# An antibody interface with the delta subunit of ATP synthase

The target is the delta subunit of mitochondrial ATP synthase from *Neurospora crassa*, or possibly one domain of it. The site is largely helical, with adjoining strands and loops, and combines a hydrophobic patch with many acidic side chains.

Target sequence: AEAVADKIKLSLSLPHQAIYKSQDVVQVNIPAVSGEMGVLANHVPSIEQLKPGLVEVIEESGSNKQYFLSGGFAVVQPGSKLSINAVEGYALEDFSAEAVRAQIAEAQKIVSGGGSQQDIAEAQVELEVLESLQAVLK

Starting antibody variable domains: VH: QVQLVQSGAEVKKPGASVKVSCKASGYGFIVGDMHWVRQAPGQGLEWMGRIFILLDIAKYAPRLQDRVTMTRDTSTSTVYMELSSLRSEDTAVYYCARLGLFGINYWGQGTTVTVSS VL: DVVMTQSPLSLPVTLGQPASISCKSSQSLLDGNGINLLNWFQQRPGQSPRRLIYWGSNRASGVPDRFSGSGSGTDFTLKISRVEAEDVGVYYCMQELKYRYTFGQGTRLEIK

Computed backbone of the complex, before any changes:
Amino acid sequence: AEAVADKIKLSLSLPHQAIYKSQDVVQVNIPAVSGEMGVLANHVPSIEQLKPGLVEVIEESGSNKQYFLSGGFAVVQPGSKLSINAVEGYALEDFSAEAVRAQIAEAQKIVSGGGSQQDIAEAQVELEVLESLQAVLK
Amino acid sequence: QVQLVQSGAEVKKPGASVKVSCKASGYGFIVGDMHWVRQAPGQGLEWMGRIFILLDIAKYAPRLQDRVTMTRDTSTSTVYMELSSLRSEDTAVYYCARLGLFGINYWGQGTTVTVSS
Amino acid sequence: DVVMTQSPLSLPVTLGQPASISCKSSQSLLDGNGINLLNWFQQRPGQSPRRLIYWGSNRASGVPDRFSGSGSGTDFTLKISRVEAEDVGVYYCMQELKYRYTFGQGTRLEIK
């Protein structure tokens, strides 16, 4: 019989759509705040906060699908189930490296003292997300 | 390639609100800013604000910050500008534009908003 | 606010002759990397504006090489080496040093 031990049931959800609905996959790599982690079948139960970064889904077909999430939570449940609820998420090919580089320059201008304390704090959040995105594009 | 298409002209009375949409097509919608710029009849360009689409973070011109809201809907590749408590001096053509990126130069066709009693 | 002041506000030019538009800012537009955060836009009659120059001197994609930007800090110049009929319109400088961008008043270029 097919062993639950060789597959994970992935549910990957955005506020407006589900990218995966309890679908069997081989492995999911997530950018947990605690560190990058790979989730395979029989992974111990855990709850992980996600930092902005890349989620990689290795499908049964051997396809590697890459999604950039701006944050969220991942819940590893008993029975080799993984639920990811993202704040926002996009396929990696939807991003332009040139646009990301330009936007990093914009955020850096503000971080260098180009605004109010609140403006600077918001630009720092923008910069963190953009730098995470830049690191995974190529 | 990238195309910005805005909603149609509006006629409003003083005190009302208007919400102008700007739909983007082409790559790169998610990353970067969308700016709103208006132009009163016979006048120059006035920057109204920008929204960083990826994180839904907006910044507004100080003159307008109490009355303007910029939002986006990434599922439809659309950004919105809403201006409340309209006055006759808000009569203008309203443009969305992708600015702040290297040599990128995309502007919507403009939306005429007329405020009259 | 950073105030941007253009001169002249009206510029009649003979076809084929050069044109020059000045833009002054109330504070330096140099960033920490020595880049001038100054843009030039063109608005032809009845059309949306388009960017001509970014970072003081870089031409945007698709902009003819007869357009050039120069200057640094607080003083900037847009030059058109040979004015063509299609260059009629209003030209604006814009600072992007701070989040809250500001435009100059505009310079209306007309053919004599």

None of these binders has been made or assayed, and all structures and binding outcomes are computed. Antibody residues carry H: for the heavy chain or L: for the light chain, while target residues have no prefix. Numbering is sequential along each chain, and CDR denotes a complementarity-determining loop. Each round modifies the working design, the best variant so far, and its substitutions are discarded unless stated otherwise.

## The heavy-chain loops around Tyr90 and Phe95

Round 1 puts phenylalanine in place of H:Leu54, L:Gly32 and L:Leu37, and aspartate in place of L:Glu96. H:Leu54, in CDR-H2, rests on Phe95. In CDR-L1, L:Gly32 has no stable partner and L:Leu37 lies against Lys109. L:Glu96, in CDR-L3, hydrogen-bonds to Lys109 through its backbone and sits near the like-charged Glu106. The prediction for these substitutions: a better binder, which becomes the working design.

H:Phe54 spans Phe68, Ser70, Glu88, Tyr90, Phe95 and Val129. The Lys109 contacts persist, L:Asp96 avoids Glu106, and L:Phe32 finds no partner. Fuller packing and reduced repulsion may both contribute.

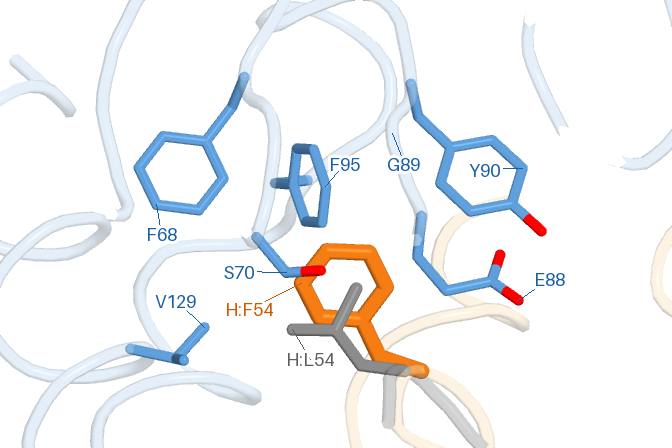
Phenylalanine (orange) in place of H:Leu54 (gray), with target residues including Phe68, Tyr90, Phe95 and Val129 in blue. The close-ups each come from a single predicted structure, whose polar contacts are dashed; the description keeps to bonds found in a majority of the models.

Round 2 puts lysine in place of H:Asp33, threonine in place of H:Phe52, and aspartate in place of both H:Phe54 and L:Phe37. H:Asp33 hydrogen-bonds to Gln103 near Glu106, and H:Phe52 covers Gln103, Glu126 and Leu130. The other rings meet the Phe95 patch and Lys109, respectively. As modeled, this combination appears to impair binding severely.

No reliable binding geometry emerges. Stripping away aromatic surface while offering a charge to a hydrophobic patch is a plausible cause.

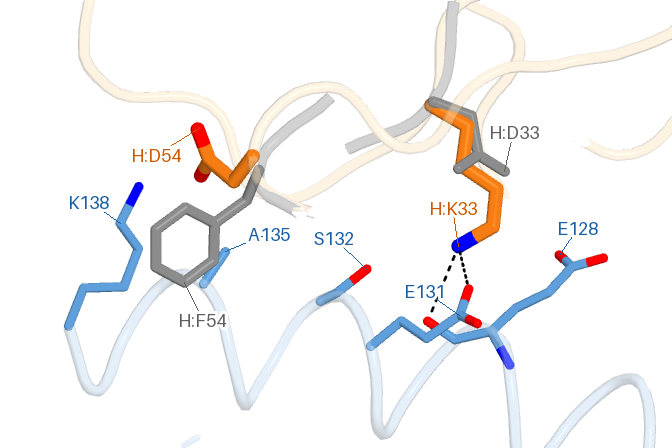
Aspartate in place of H:Phe54 and lysine in place of H:Asp33, with the earlier binder overlaid on the new pose and Glu128, Glu131 and Lys138 drawn.

Round 3 alters CDR-H1, with arginine in place of H:Tyr27 and phenylalanine in place of H:Ile30. The tyrosine grazes Phe95 and Ser96, while the isoleucine sits against Tyr90, Asp94 and Phe95. The computed verdict is a loss.

H:Arg27 makes no lasting contact, H:Phe30 meets His16 and Tyr90, and neighboring H:Val31 leaves Ala99 and Val100. The bulky ring may displace the loop.

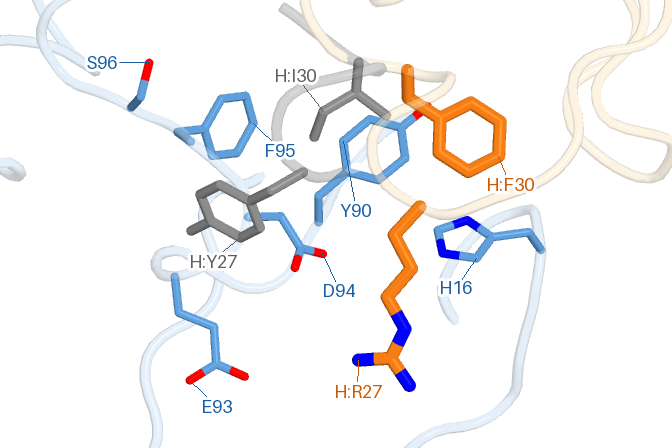
Phenylalanine in place of H:Ile30 and arginine in place of H:Tyr27, with His16, Tyr90 and Phe95.

## CDR-L3 and the heavy-chain loops along the helices

Round 4 puts isoleucine in place of L:Tyr99, which contacts Ile110 and Asp119, and serine in place of L:Arg100, which brushes Asp119. The pair together: a better predicted binder, and both substitutions are kept.

L:Ile99 still meets Asp119 and forms a backbone-to-backbone hydrogen bond with Gly114, while L:Tyr101 gains a hydrogen bond to Lys109. Smaller side chains may let the loop settle closer.

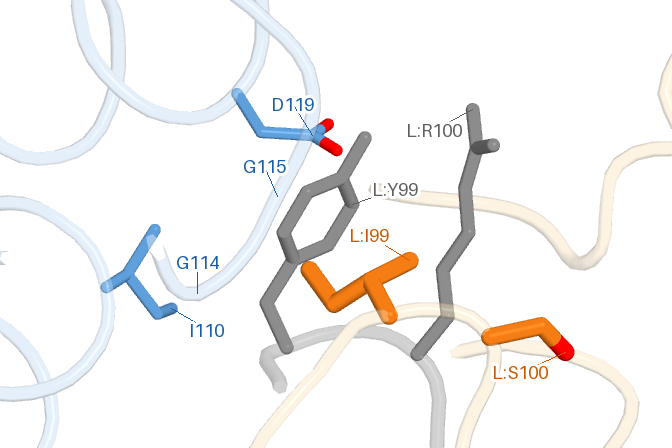
Isoleucine in place of L:Tyr99 and serine in place of L:Arg100 near Ile110, Gly114 and Asp119, with the earlier binder overlaid on the new pose.

Round 5 puts lysine in place of H:Leu101, glutamine in place of L:Asp96 and serine in place of L:Lys98. The leucine, in CDR-H3, lies on Ala105 and Glu106, the aspartate forms a salt bridge with Lys109, and L:Lys98 hydrogen-bonds to the Gly113 backbone. In the model, these changes appear to leave binding about the same.

H:Lys101 and L:Ser98 only skim the target, and L:Gln96 retains just the backbone bond to Lys109. The lost side-chain interactions seem dispensable, or are offset as H:Leu99 settles onto Gln103 and Glu106.

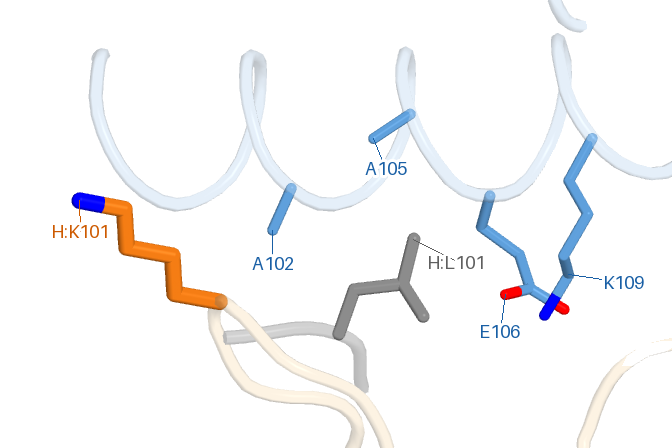
Lysine in place of H:Leu101, with Ala102, Ala105, Glu106 and Lys109.

Round 6 puts glutamine in place of H:Asp33, the hydrogen-bond partner of Gln103, and isoleucine in place of H:Leu55, which touches Glu126 and Val129. The predicted verdict is a loss.

H:Gln33 touches Gln103 without bonding, both H:Ile55 and H:Phe54 lose Val129, and the salt bridge from H:Arg50 to Glu126 breaks. Either substitution could be unsettling CDR-H2.

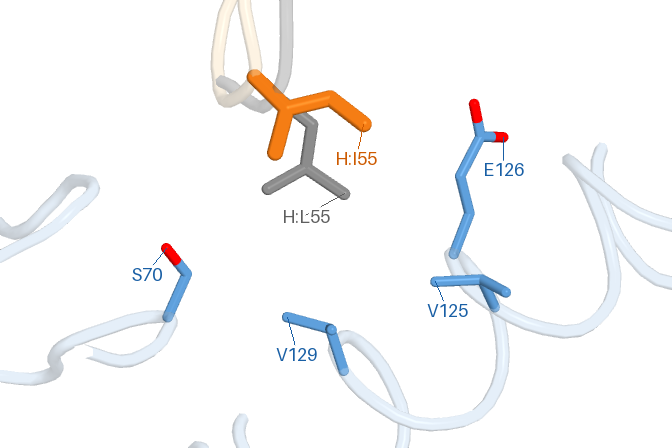
Isoleucine in place of H:Leu55, with Ser70, Val125, Glu126 and Val129.

Round 7 puts threonine in place of H:Val31, histidine in place of H:Asp33 and aspartate in place of L:Ile99. The valine nestles among Phe95, Ala99 and Val100, H:Asp33 bonds to Gln103, and the isoleucine meets Gly114 and Asp119. The expected result: a worse binder.

Both new heavy-chain residues preserve those contacts, but L:Asp99 lacks the Gly114 bond and lies near Glu106, Asp119 and Glu122. Charge repulsion is a likely cost, as is the renewed loss of the H:Arg50 bridge.

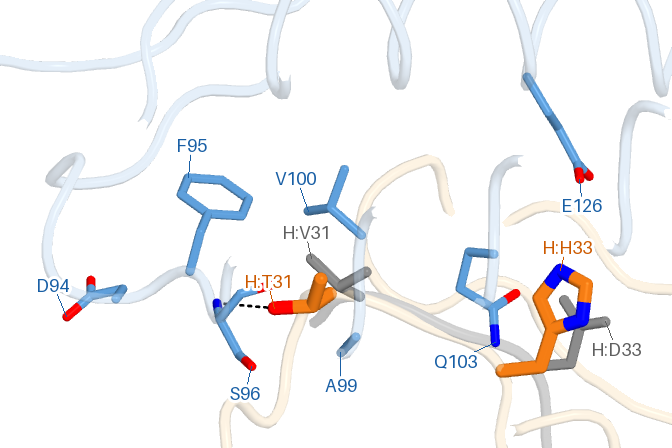
Threonine in place of H:Val31 and histidine in place of H:Asp33, with Phe95, Ser96, Val100 and Gln103.

Round 8 puts tryptophan in place of H:Phe54, which spans the Phe95 patch, and threonine in place of L:Leu97, which grazes Lys109 and Gly114. When modeled, the pair appears to weaken binding.

H:Trp54 keeps Phe68 and Val129 and reaches Leu133, but abandons Ser70, Glu88, Tyr90 and Phe95. Since L:Thr97 makes the same faint contacts as before, a poor fit of the larger ring is the likelier explanation.

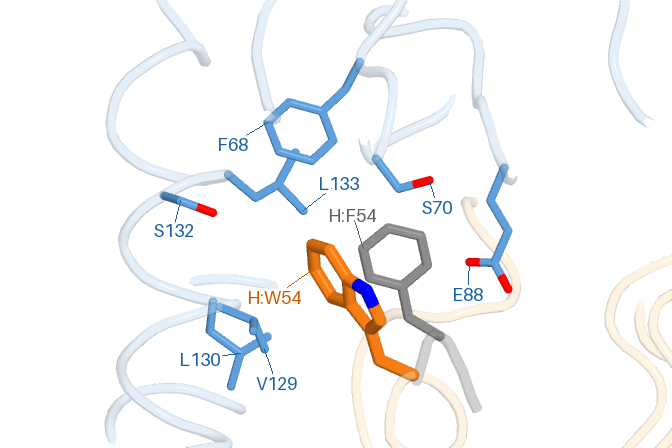
Tryptophan in place of H:Phe54, with Phe68, Val129 and Leu133.

Round 9 puts valine in place of H:Ile30, tyrosine in place of H:Gly32, histidine in place of H:Asp33 and leucine in place of H:Phe54. The isoleucine and phenylalanine share Tyr90 and Phe95, while the glycine brushes Gln103 and the aspartate bonds to it. The calculation returns a loss.

H:Val30 keeps its partners and H:Tyr32 reaches Ala99. However, H:Leu54 covers only Tyr90 and Phe95, and H:His33 bonds to Gln103 only through its backbone. Several small costs may accumulate.

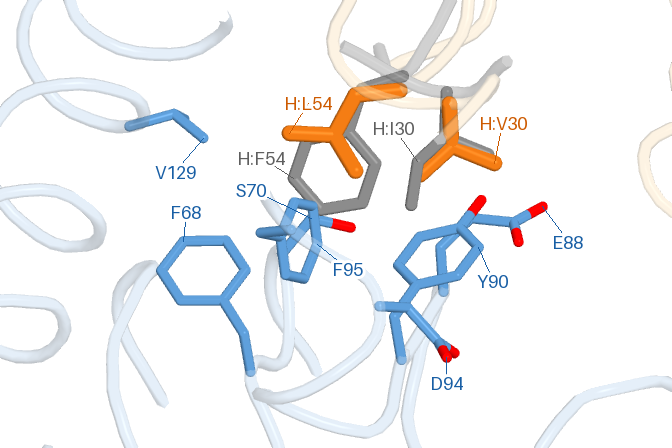
Leucine in place of H:Phe54 and valine in place of H:Ile30, with Phe68, Tyr90, Phe95 and Val129.

Round 10 puts lysine in place of H:Ala58, which just reaches Glu122, and glutamine in place of L:Tyr101, which hydrogen-bonds to Glu106 and Lys109. The prediction for this pair: a better binder, adopted as the working design.

H:Lys58 only grazes Glu122, and L:Gln101 has no stable partner. L:Ile99 gains Ile110, but H:Lys59 loses its salt bridge with Glu122. The contacts do not explain the gain, although added positive charge may suit this acidic surface.

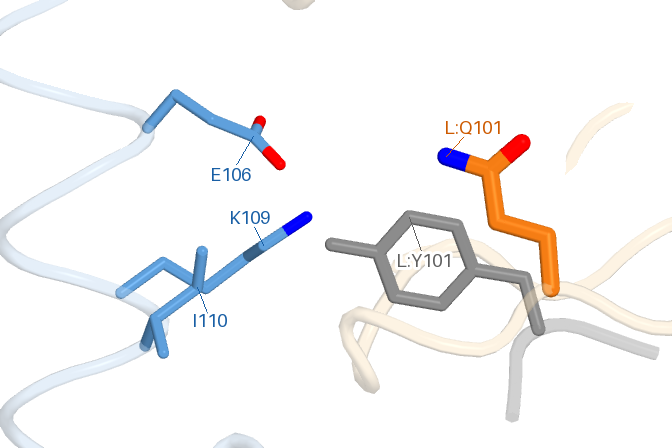
Glutamine in place of L:Tyr101, with Glu106, Lys109 and Ile110.

Round 11 puts tyrosine in place of H:Ile57, which lies against Glu122 and Glu126, and aspartate in place of L:Leu97, at the fringe of Lys109 and Gly114. The modeled variant appears to bind less well.

H:Tyr57 meets Gln118 and Glu122 and hydrogen-bonds to Asp119. Meanwhile, H:Asp33 loses its bond to Gln103, and H:Arg50 switches from Glu126 to Glu106. These central disturbances may outweigh the new contacts.

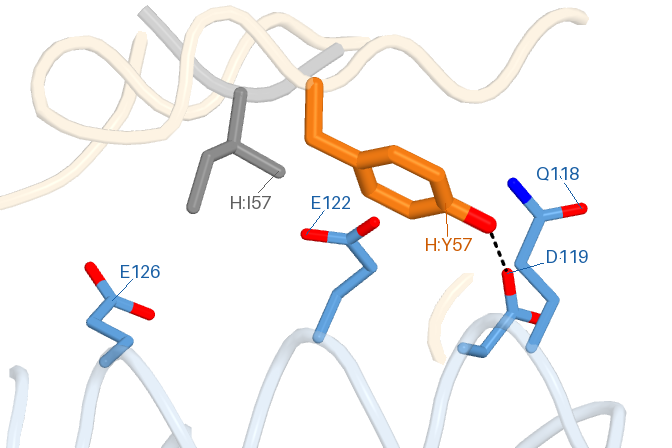
Tyrosine in place of H:Ile57, with Gln118, Asp119, Glu122 and Glu126.

## The hydrophobic patch and the margins of the site

Round 12 puts isoleucine in place of H:Val31, tyrosine in place of H:Leu101, and leucine in place of both H:Phe54 and L:Ile99. H:Val31 and H:Phe54 share Phe95, H:Leu101 covers Ala105 and Glu106, and L:Ile99 meets Ile110, Gly114 and Asp119. The computed verdict is neutral.

H:Ile31 holds Phe95, Ala99 and Val100, while H:Leu54 holds Phe68, Tyr90 and Phe95. H:Tyr101 retains Ala105, and L:Leu99 keeps its predecessor's contacts. Enough hydrophobic packing apparently survives.

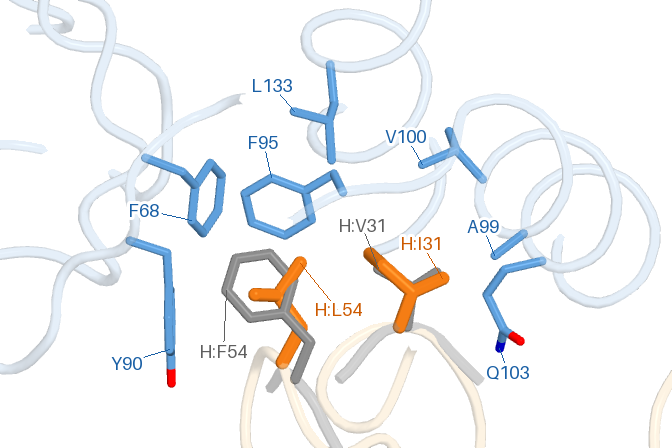
Leucine in place of H:Phe54 and isoleucine in place of H:Val31, with Phe68, Tyr90, Phe95 and Val100.

Round 13 puts arginine in place of H:Tyr27, aspartate in place of H:Gly100 and tyrosine in place of L:Gln101. None of the outgoing residues has a steady target contact. Their replacement: a better predicted binder, and all are carried forward.

H:Arg27 rests on Ser96 and hydrogen-bonds to the backbone of Glu93 and Phe95, unlike in round 3, perhaps because H:Ile30 is preserved. L:Tyr101 recovers its bonds to Glu106 and Lys109, while H:Asp100 merely brushes Ala102. The added hydrogen bonds plausibly help, but no single substitution can be credited.

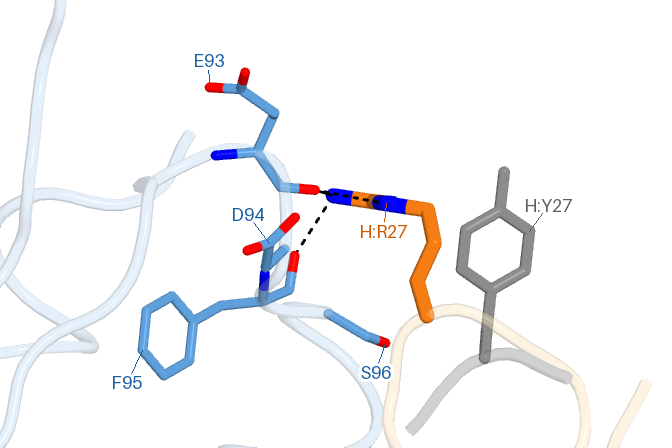
Arginine in place of H:Tyr27, with Glu93, Asp94, Phe95 and Ser96.

Round 14 puts methionine in place of H:Val31, lysine in place of both H:Arg50 and H:Phe52, and asparagine in place of L:Leu97. The valine contacts Phe95, Ala99, Val100 and Leu133, and the arginine pairs with Glu126. The phenylalanine covers Gln103, Glu126 and Leu130, and the leucine skims Gly114. Modeled together, these substitutions appear to impair binding.

H:Lys52 bonds to Gln103 and pairs with Glu126, H:Lys50 turns to Glu106, and H:Met31 reaches Leu130. L:Asn97 stays peripheral, while H:Arg27 loses its backbone partners. The new ion pairs probably cannot repay the lost ring and hydrogen bonds.

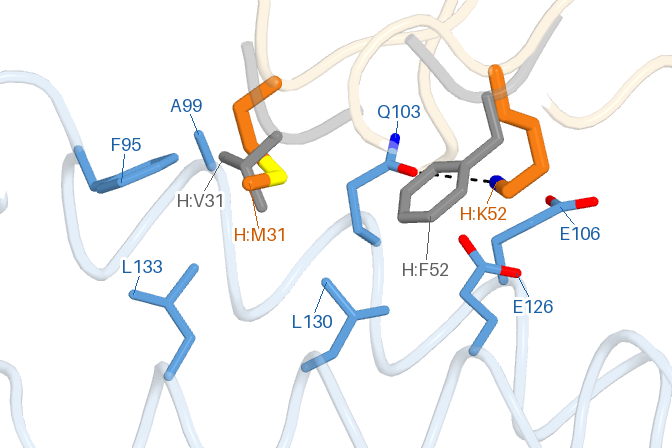
Methionine in place of H:Val31 and lysine in place of H:Phe52, with Phe95, Gln103, Glu126 and Leu130.

Round 15 puts threonine in place of H:Ile30, which rests on Tyr90 and Phe95, and valine in place of L:Ile99, which meets Ile110 and Gly114. The predicted verdict is neutral.

H:Thr30 keeps only Tyr90, whereas L:Val99 preserves both partners. Both positions seem to accept a smaller branched side chain.

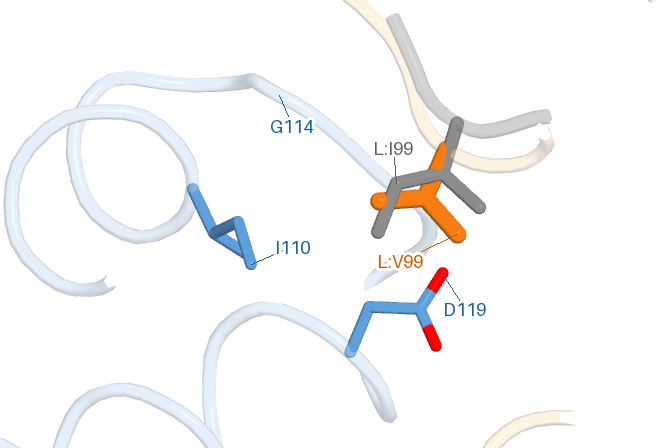
Valine in place of L:Ile99, with Ile110, Gly114 and Asp119.

Round 16 puts leucine in place of both H:Phe54, on the Phe95 patch, and L:Ile99, beside Ile110 and Gly114. The expected result: a slightly worse binder.

L:Leu99 keeps those contacts and adds Asp119, but H:Leu54 retreats to Tyr90 and Phe95, and H:Arg27 loses its hydrogen bonds. Reduced coverage of the patch probably carries a small cost, which other changes may mask in round 12.

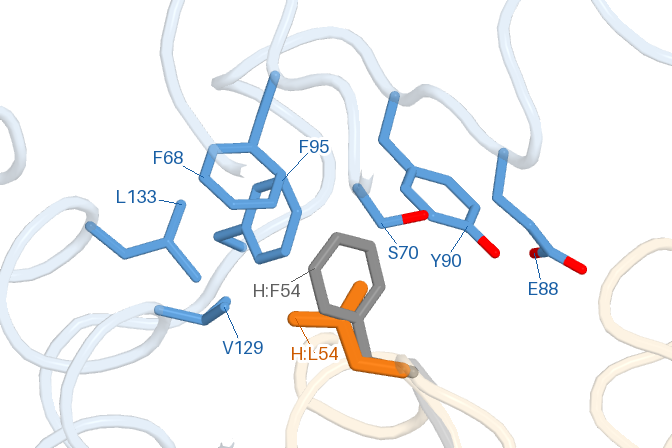
Leucine in place of H:Phe54, with Phe68, Ser70, Glu88, Tyr90, Phe95 and Val129.

Round 17 puts methionine in place of H:Arg27, histidine in place of H:Lys58 and asparagine in place of H:Lys59. The arginine bonds to the backbone of Glu93 and Phe95, H:Lys58 grazes Glu122, and H:Lys59 forms a salt bridge with Asp119. In the model, binding appears essentially unaffected.

H:Met27 has no lasting contact and H:His58 remains marginal, but H:Asn59 hydrogen-bonds to Asp119 and Glu122. Either these bonds compensate, or the original charged contacts contribute little.

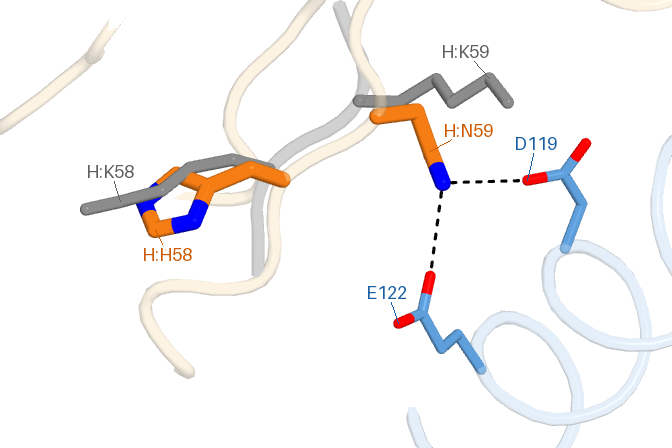
Asparagine in place of H:Lys59 and histidine in place of H:Lys58, with Asp119 and Glu122.

Round 18 puts threonine in place of H:Ile30, serine in place of H:Val31 and glycine in place of L:Lys98. Both heavy-chain residues lie against Phe95 and its neighbors, while the lysine engages Gly113 and Gly114. The calculation returns a neutral verdict.

H:Thr30 retains Tyr90, H:Ser31 hydrogen-bonds to the Ser96 backbone, and the L:Gly98 backbone bonds to Lys109. H:Arg50 also gains a salt bridge with Glu106. These polar contacts may balance the lost packing.

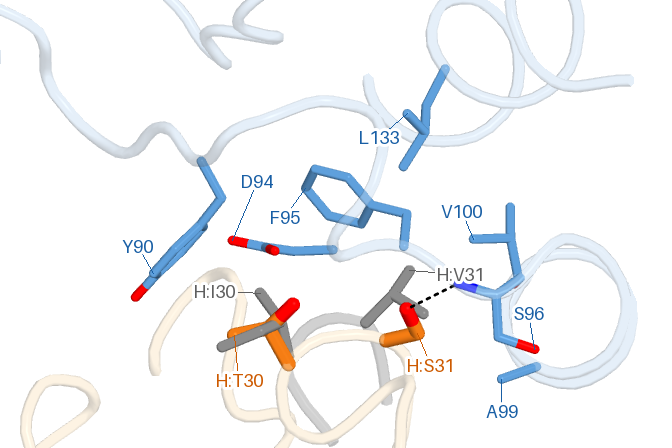
Serine in place of H:Val31 and threonine in place of H:Ile30, with Tyr90, Phe95, Ser96 and Val100.

Round 19 puts tyrosine in place of H:Arg27, leucine in place of H:Phe54, serine in place of L:Asp31 and glycine in place of L:Phe32. H:Arg27 bonds to Glu93 and Phe95, H:Phe54 spans the patch, L:Asp31 has no stable partner, and L:Phe32 now rests on Ser112. The prediction for this set: a slightly worse binder.

H:Tyr27 meets Ala99, H:Leu54 covers only Phe68, Tyr90 and Phe95, and neither new light-chain residue engages the target. H:Asp33 also loses a hydrogen bond to Gln103, so the cost is probably shared.

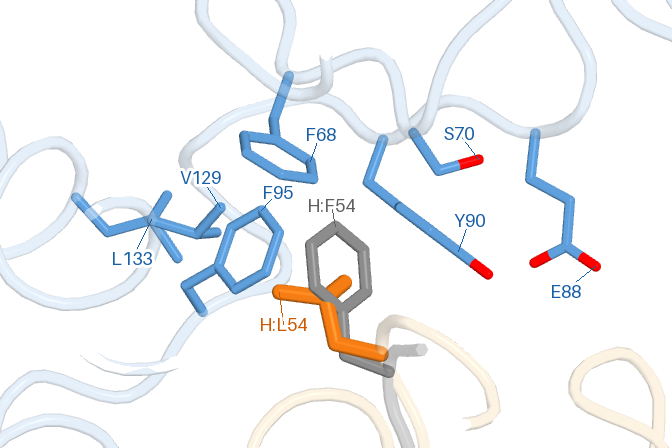
Leucine in place of H:Phe54, with Phe68, Tyr90, Phe95 and Val129.

## The interface as a whole

The best design of the series is the working design from round 13, predicted to bind far better than the start. It differs from the start by H:Arg27, H:Phe54, H:Lys58, H:Asp100, L:Phe32, L:Phe37, L:Asp96, L:Ile99 and L:Ser100.

Final sequences: VH: QVQLVQSGAEVKKPGASVKVSCKASGRGFIVGDMHWVRQAPGQGLEWMGRIFIFLDIKKYAPRLQDRVTMTRDTSTSTVYMELSSLRSEDTAVYYCARLDLFGINYWGQGTTVTVSS VL: DVVMTQSPLSLPVTLGQPASISCKSSQSLLDFNGINFLNWFQQRPGQSPRRLIYWGSNRASGVPDRFSGSGSGTDFTLKISRVEAEDVGVYYCMQDLKISYTFGQGTRLEIK

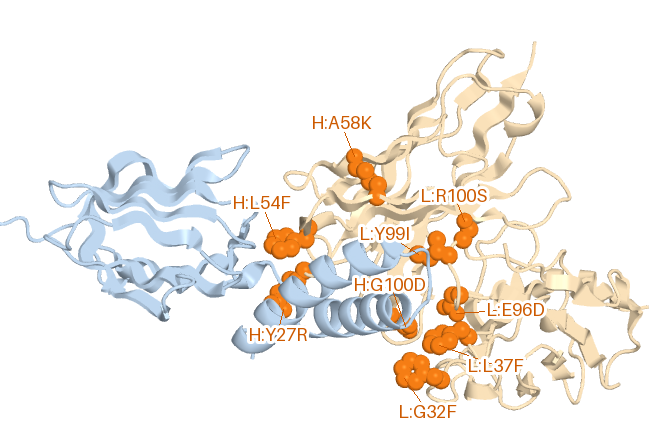
The whole final complex, with the target pale blue, the binder pale orange and side chains that differ from the start as orange spheres.

Because every round combines substitutions, preferences at single positions remain inferences. The predictions favor an aromatic center in CDR-H2, with H:Phe54 across Phe68, Tyr90, Phe95 and Val129, and H:Phe52 against Gln103, Glu126 and Leu130. Leucine in place of H:Phe54 seems to cost only a little. Beside this center they favor keeping H:Asp33 bonded to Gln103, despite the nearby acids, and H:Arg50 paired with Glu126.

In CDR-L3, the predictions favor an aliphatic side chain at L:99, whether isoleucine, valine or probably leucine, with its backbone bonded to Gly114. The margins are more permissive. H:Arg27, H:Lys58 and H:Lys59 suit the acidic surroundings but appear replaceable, and H:30 and H:31 accept small polar residues as well as branched hydrophobic ones.

The choices to avoid are those that accompany weaker predicted binding: tryptophan or aspartate at H:54, loss of the ring at H:52, replacement of H:Asp33, a bulky ring at H:30 or H:57, and a negative charge at L:99 among the target's carboxylates.